Biochemist: The target is a non-heme iron oxygenase ferredoxin subunit from Pseudomonadota.

Target sequence: MCGNAGWHRAATLDQVTEDEPLALQVGERRIALFRVGEEIFATDDVCTHAFALLSDGLQEGCVIECPLHNARFEVRTGRALSSPAERDLDTFPVRVAGEAIEILLPA

Starting minibinder: QEYQIIFLLLNNKLYMFIFPIDGHGYDEEEYEKYYEPFRKVWKQVKPERKKLRKKKKKKKKKKQ

Predicted structure:
């Protein structure tokens, strides 16, 4: 029950587009889902530089731009690409089964 | 305590938002106090910013 790592059903494929990332909250975790082509990626939703949500930002391909200070991150790896961000985002494994998107979360 | 100022222009009105500089990371009280008011206006600005980004991208490709 509590403290178990596992796959969580998070969303359906039609809820995530390249123009509109999806914000999720699983427990106390804020997670962002991004779509690049046919692939789905999951990262922390909170920008590592400032208190802002990346799912609210502007996505261009594999790059998400924070709405507050325009820090840029690579969505597939979580890598910080530009100042003011200096720390990478945590990422989470994603799998797709049919129309369902599942995310592997730690305990 | 130091603060930063962010401006958004929406429908010819200028909105001003202040945030603590010290970057506390995630905090639900700071989300509701500082970020949520910004987010409400930003969501109305975001579509126009997307349009400008697409227009700028086309102009850059044309120059190549």
């Amino acid at each position: 029950m509590c403290g178990n790592a596992g796959w969580h059903r998070a969303a359906t494929l039609d809820q995530v587009t390249e123009d509109e990332p999806l914000a999720l909250q699983v427990g106390e975790r804020r997670i962002a889902l991004f779509r690049v082509g046919e692939e789905i990626f999951a990262t922390d939703d909170v920008c590592t530089h400032a208190f802002a949500l990346l799912s609210d930002g502007l996505q261009e391909g594999c790059v998400i731009e924070c709405p507050l200070h325009n820090a840029r991150f690579e969505v597939r790896t979580g890598r910080a690409l530009s100042s003011p961000a200096e720390r990478d985002l945590d990422t989470f494994p994603v799998r797709v089964a049919g129309e369902a998107i599942e995310i592997l979360l730690p305990a | 305590q130091e603060y930063q100022i962010i401006f958004l222009l929406l429908n010819n009105k200028l909105y001003m938002f202040i945030f603590p500089i010290d970057g506390h990371g995630y905090d639900e009280e700071e989300y509701e106090k500082y970020y949520e008011p910004f987010r409400k206006v930003w969501k109305q600005v975001k579509p126009e910013r997307k349009k400008l980004r697409k227009k700028k991208k086309k102009k850059k490709k044309k120059k190549q």

Structural biologist: All the structures and binding outcomes here are computational estimates, and none has been measured.

Biochemist: Binder loop residue Y26 rests against target R30, V46 and F51. On the binder's helix, Y35 contacts target A52 and L53 and hydrogen-bonds to D56 and the L53 backbone. Is Y26->E/Y35->M worth pursuing for binding?

Structural biologist: No, it is predicted to bind far worse. No reliable bound arrangement emerges, possibly because both rings and the hydrogen bonds of Y35 are gone.

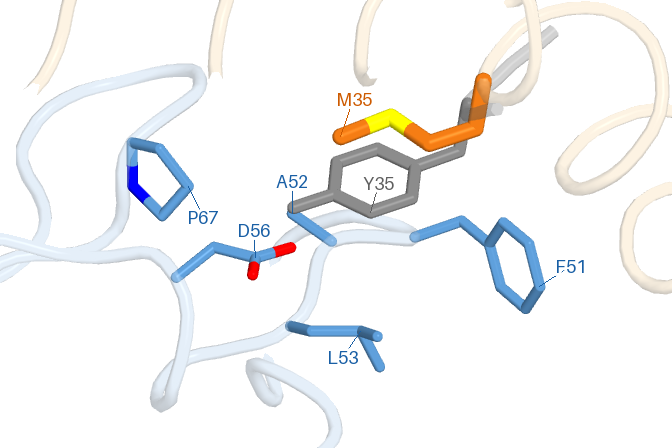
Y35->M is overlaid on the earlier pose near target A52, L53 and D56, with the old side chain gray, the new one orange and target residues blue. In every panel, a dashed line is a polar contact in that particular model; the description keeps to bonds found in a majority of the models.

Biochemist: Further along the helix, binder K46 hydrogen-bonds to the target backbone at D56 and G57, while binder K50 contacts target D19, E20 and L58. Will K46->F/K50->Y let the binder engage more strongly?

Structural biologist: No, much less strongly in the prediction, which cannot place it with confidence. Bulky rings may be poor substitutes for flexible, positive lysines beside this acidic patch.

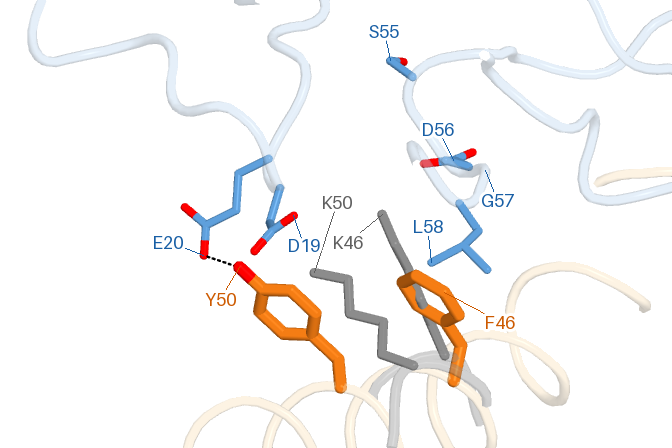
K46->F/K50->Y is shown with target D19, E20, D56, G57 and L58.

Biochemist: On the binder's strands, Q4 hydrogen-bonds to target H69 and F19 touches target L68. Rate Q4->E/F19->I as positive, negative or null for affinity.

Structural biologist: Null, most likely, so the starting design stays. Both replacements keep those contacts, suggesting that glutamate can serve as the polar partner and isoleucine as the hydrophobic one.

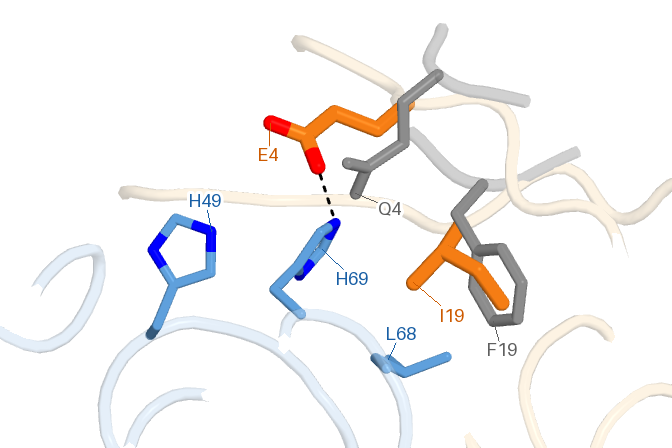
Q4->E/F19->I is shown with target H49, L68 and H69.

Biochemist: Binder Q4 meets target H69, while binder K50 forms a salt bridge with target E20, bonds to the D19 backbone and touches L58. Following Q4->E/K50->L, how does binding compare with the best design so far?

Structural biologist: It is predicted to be better, and both edits carry forward. Binder E4 keeps its hydrogen bond, and L50 lies against target D19 and L58. Binder K46 swaps a backbone bond from target D56 to D19, which also pairs with binder K54. Leucine may suit target L58 while nearby lysines satisfy D19, though neither edit is tested alone.

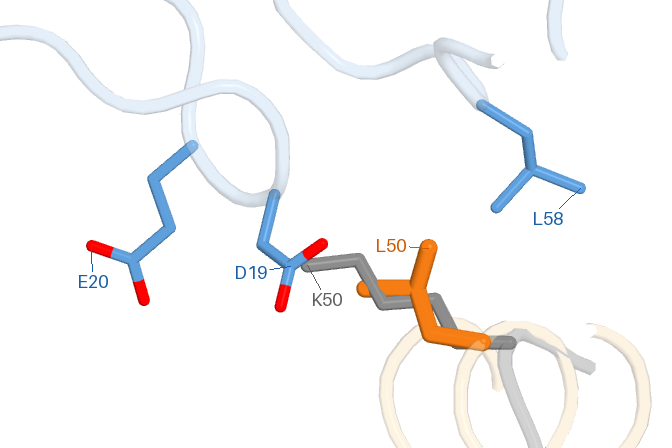
K50->L is shown with target D19, E20 and L58.

Biochemist: In this new design, helix residues Y31 and R49 touch target F51 and L58, respectively. Would you expect Y31->N/R49->K to help engagement?

Structural biologist: No, it should hinder it greatly. The mutant has no dependable docked structure, so contacts cannot tell us which edit is responsible.

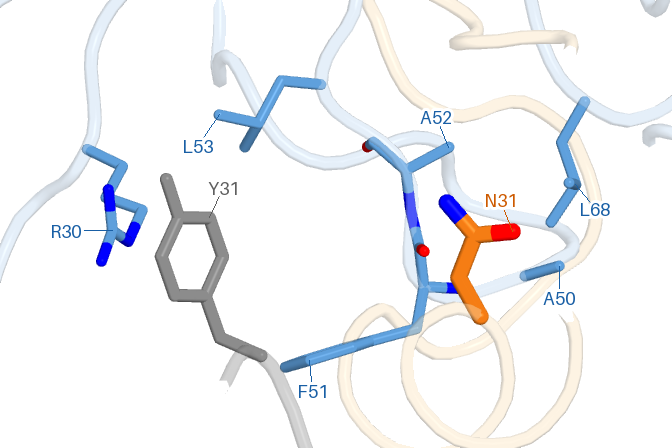
Y31->N is overlaid on the earlier pose near target F51, A52 and L53.

Biochemist: Binder Y26 now hydrogen-bonds to target R30 and touches V46 and F51, while binder Y35 spans target F51 to L53 and bonds to D56. True or false: with Y26->Q/Y35->T, predicted binding at least matches the best design so far.

Structural biologist: False, it is predicted to bind less well. Binder Q26 makes no lasting contact, and T35 only grazes target F51. Threonine is probably too short to replace tyrosine's hydrogen bonds, and new contacts elsewhere apparently do not compensate.

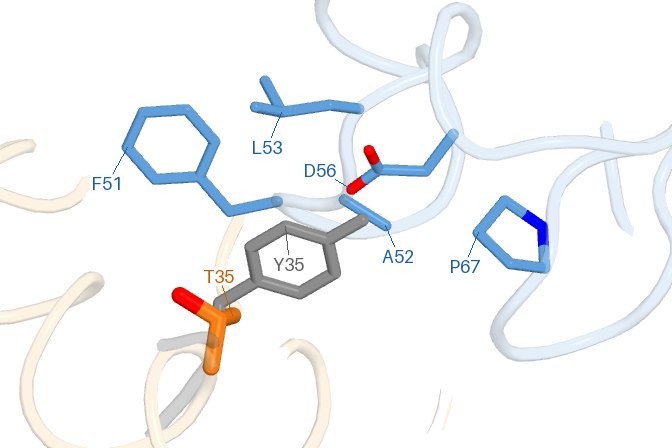
Y35->T is shown with target F51, A52, L53 and D56.

Biochemist: On the helix, binder R39 forms a salt bridge with target D56, whereas binder K57 has no consistent partner. Is the R39->P/K57->R mutant worth pursuing?

Structural biologist: No, its computed binding is far worse, with no trustworthy placement on the target. Proline cannot make that salt bridge and may also distort the helix.

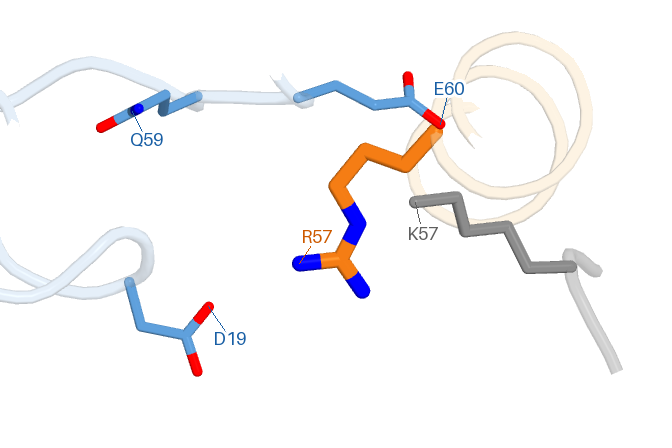
K57->R is overlaid on the earlier pose near target D19, Q59 and E60.

Biochemist: Binder helix residue E30 touches target F51, and binder F38 sits against target P67 and L68. Will E30->D/F38->Y let it engage more strongly?

Structural biologist: No, about as strongly by the prediction, so neither edit is kept. Binder D30 loses its contact, while Y38 preserves the ring's packing and adds a hydrogen bond to the target's P67 backbone. An extra hydrogen bond need not pay, since it often replaces one to water.

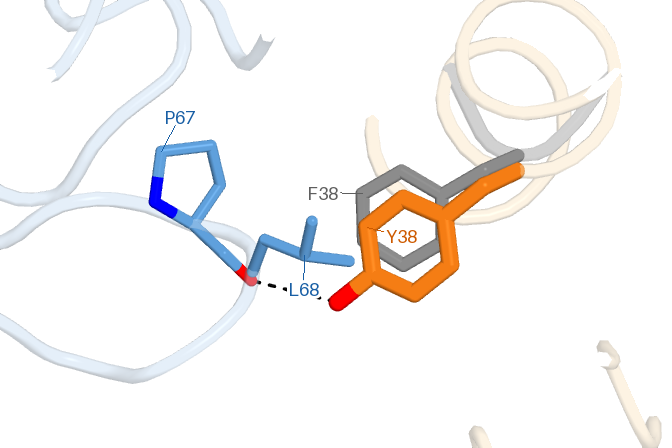
F38->Y is shown with target P67 and L68.

Biochemist: Binder loop residue D22 has no stable target contact, and Y31 on the helix leans on target F51. Rate D22->P/Y31->Q as positive, negative or null for affinity.

Structural biologist: Positive, most likely, and both edits carry forward. Binder P22 reaches target A50, and Q31 stays on target F51, joined by binder E28 and E32. The salt bridge to target R30 passes from E28 to E32. Proline may steady the loop while glutamine lets its neighbours settle around F51, but their contributions cannot be separated.

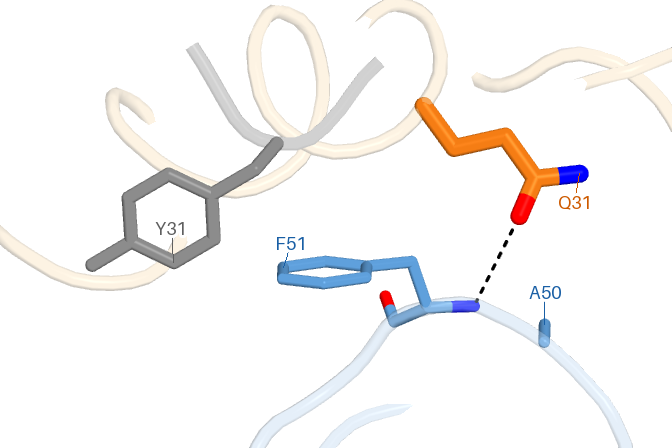
Y31->Q is shown near target A50 and F51, with the old binder overlaid on the new pose.

Biochemist: Binder K46 now bonds to the target backbone at D19 and G57, and binder K54, on the same helix, pairs with target D19. Following K46->I/K54->R, how does binding compare with the best design so far?

Structural biologist: It is modelled as far worse. Binder R54 keeps the salt bridge, while I46 merely rests on target G57 and L58. The likely cost is losing lysine's amino group, which can donate hydrogen bonds to backbone carbonyls.

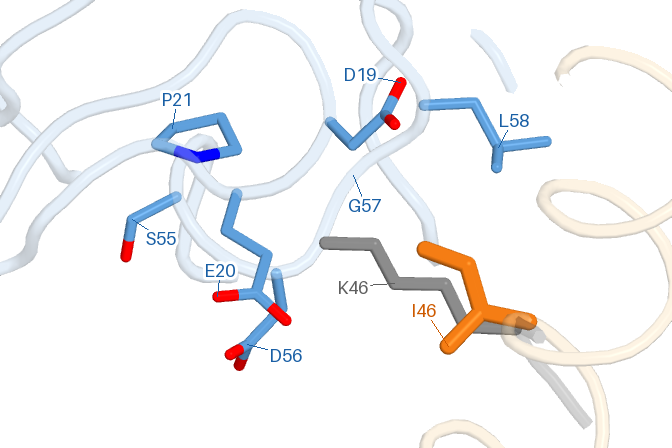
K46->I is shown with target D19, D56, G57 and L58.

Biochemist: Binder strand residue I6 contacts target L68. Helix residue R53 lies along target L58 and forms a salt bridge with E65. Would you expect I6->A/R53->H to help?

Structural biologist: No, it should hinder engagement. Binder A6 hardly reaches target L68, and H53 only brushes target E60. Both replacements seem too short to preserve the earlier interactions.

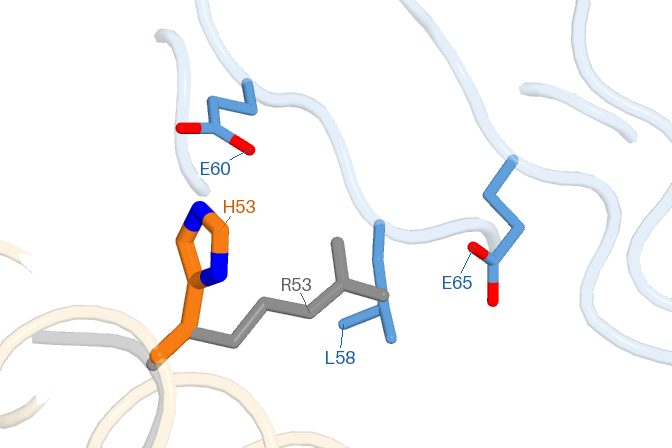
R53->H is shown with target L58, E60 and E65.

Biochemist: On the helix, binder L50 touches target D19 and L58, and binder K54 pairs with that same aspartate. True or false: with L50->H/K54->N, predicted binding at least matches the best design so far.

Structural biologist: False, it is expected to bind less well. Binder H50 hydrogen-bonds to target D19 but leaves L58, and binder N54 has no regular partner. The lost packing and charge pairing may outweigh the salt bridges gained elsewhere.

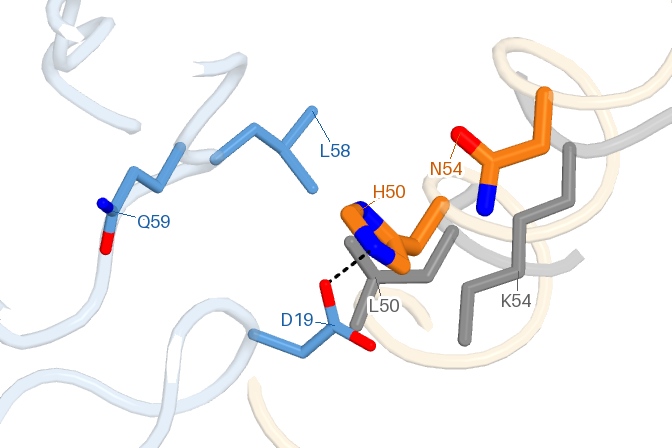
L50->H/K54->N is shown with target D19, L58 and Q59.

Biochemist: Binder strand residue E4 hydrogen-bonds to target H69, and helix residue R39 pairs with target D56. Is E4->H/R39->N worth pursuing?

Structural biologist: No, predicted binding is worse. Binder H4 keeps the hydrogen bond, but N39 scarcely meets target D56, making the missing salt bridge the likelier cause.

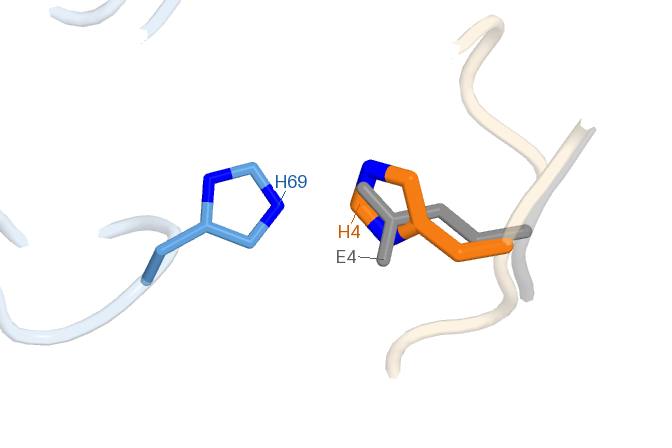
E4->H is shown with target H69.

Biochemist: On the helix, binder Y35 covers target F51 to L53 and bonds to D56, while binder R53 meets target L58 and E65. Will Y35->R/R53->N let it engage more strongly?

Structural biologist: No, much less strongly, according to the prediction. Binder R35 bonds to the target's F51 backbone but brings positive charge close to target R30. Binder N53 has no salt bridge and just skims target L58. Repulsion and lost contacts probably both contribute.

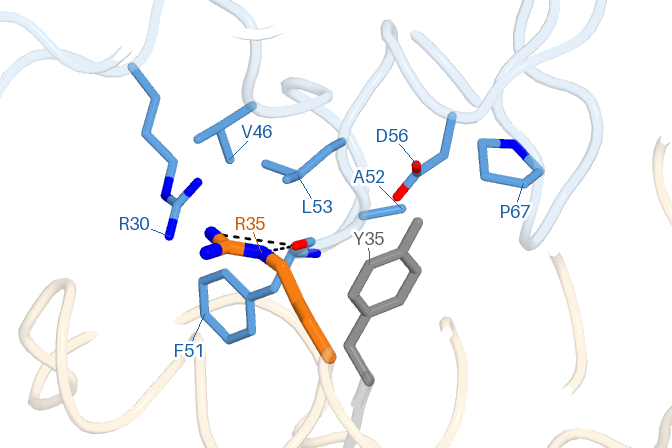
Y35->R is shown with target R30, F51, L53 and D56.

Biochemist: Take those same residues, Y35 on the target's F51 to D56 stretch and R53 by target L58 and E65. Rate Y35->K/R53->V as positive, negative or null for affinity.

Structural biologist: Strongly negative, most likely. Binder K35 touches only target F51, and V53 meets target E60 with no charge to complement it. Lysine appears to replace neither tyrosine's broad face nor its hydrogen bonds.

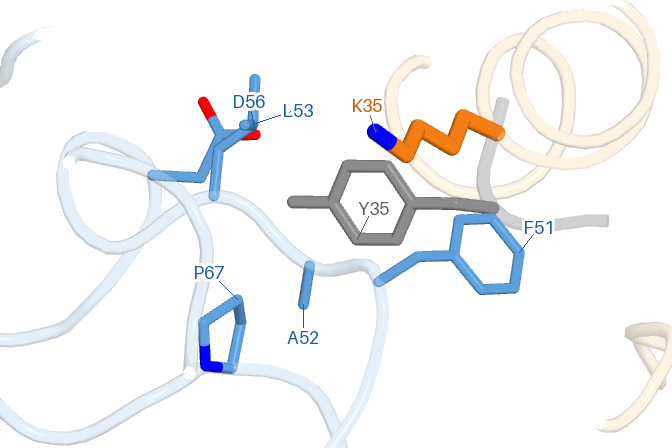
Y35->K is shown with target F51, A52, L53 and D56.

Biochemist: Binder F38 lies on target P67 and L68, and its helix neighbour R39 pairs with target D56. Following F38->L/R39->W, how does binding compare with the best design so far?

Structural biologist: It is computed to be far worse, and the binder shifts position. Its L38 barely reaches target L68, while W39 settles on target A52, P67 and L68. Tryptophan may be filling the vacated space, with the salt bridge left unreplaced.

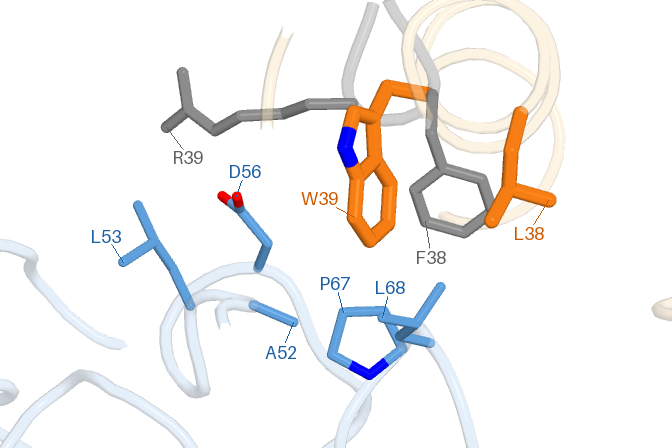
F38->L/R39->W is shown with target A52, D56, P67 and L68.

Biochemist: Binder E4 bonds from its strand to target H69, and F38 on the helix covers target P67 and L68. Would you expect E4->D/F38->D to help?

Structural biologist: No, it should hinder engagement severely, and no convincing complex is predicted. Putting a charge on that hydrophobic patch is plausibly costly, and the shorter D4 may also struggle to reach target H69.

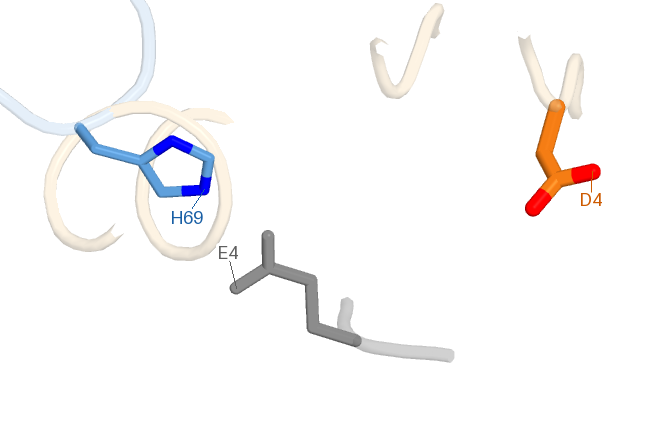
E4->D is overlaid on the earlier pose near target H69.

Biochemist: Which design is best overall?

Structural biologist: The one carrying Q4->E/D22->P/Y31->Q/K50->L. It is predicted to bind far better than the starting design, with a confidently modelled interface.

Its sequence: QEYEIIFLLLNNKLYMFIFPIPGHGYDEEEQEKYYEPFRKVWKQVKPERLKLRKKKKKKKKKKQ

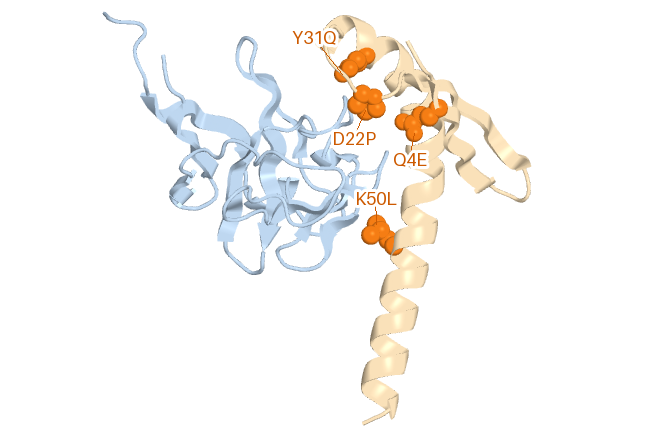
The whole final complex shows the target in pale blue and the binder in pale orange, with side chains that differ from the start as orange spheres.

Biochemist: What does this target want from a binder?

Structural biologist: The predictions favor a helix that covers hydrophobic patches and offers long, positive side chains to the acidic residues around them. For packing, that means tyrosine at binder position 35 over target F51 to L53, phenylalanine or tyrosine at 38 over target P67 and L68, and leucine at 50 by target L58. Binder W42, never edited, spans target L58 and P67. For charge, binder R39, R53, K54 and K57 pair with target D56, E65, D19 and E60, respectively, while binder K46 bonds to the target backbone.

Around the edges, they favor a hydrogen-bonding partner for target H69 at binder position 4, hydrophobic side chains at 6 and 19 for target L68, and binder P22 together with Q31. Because the edits come in pairs, these individual preferences remain inferences. The predictions argue against small or positive side chains at binder position 35, leucine or aspartate at 38, hydrophobic replacements at 46, and giving up arginine at 39 or 53.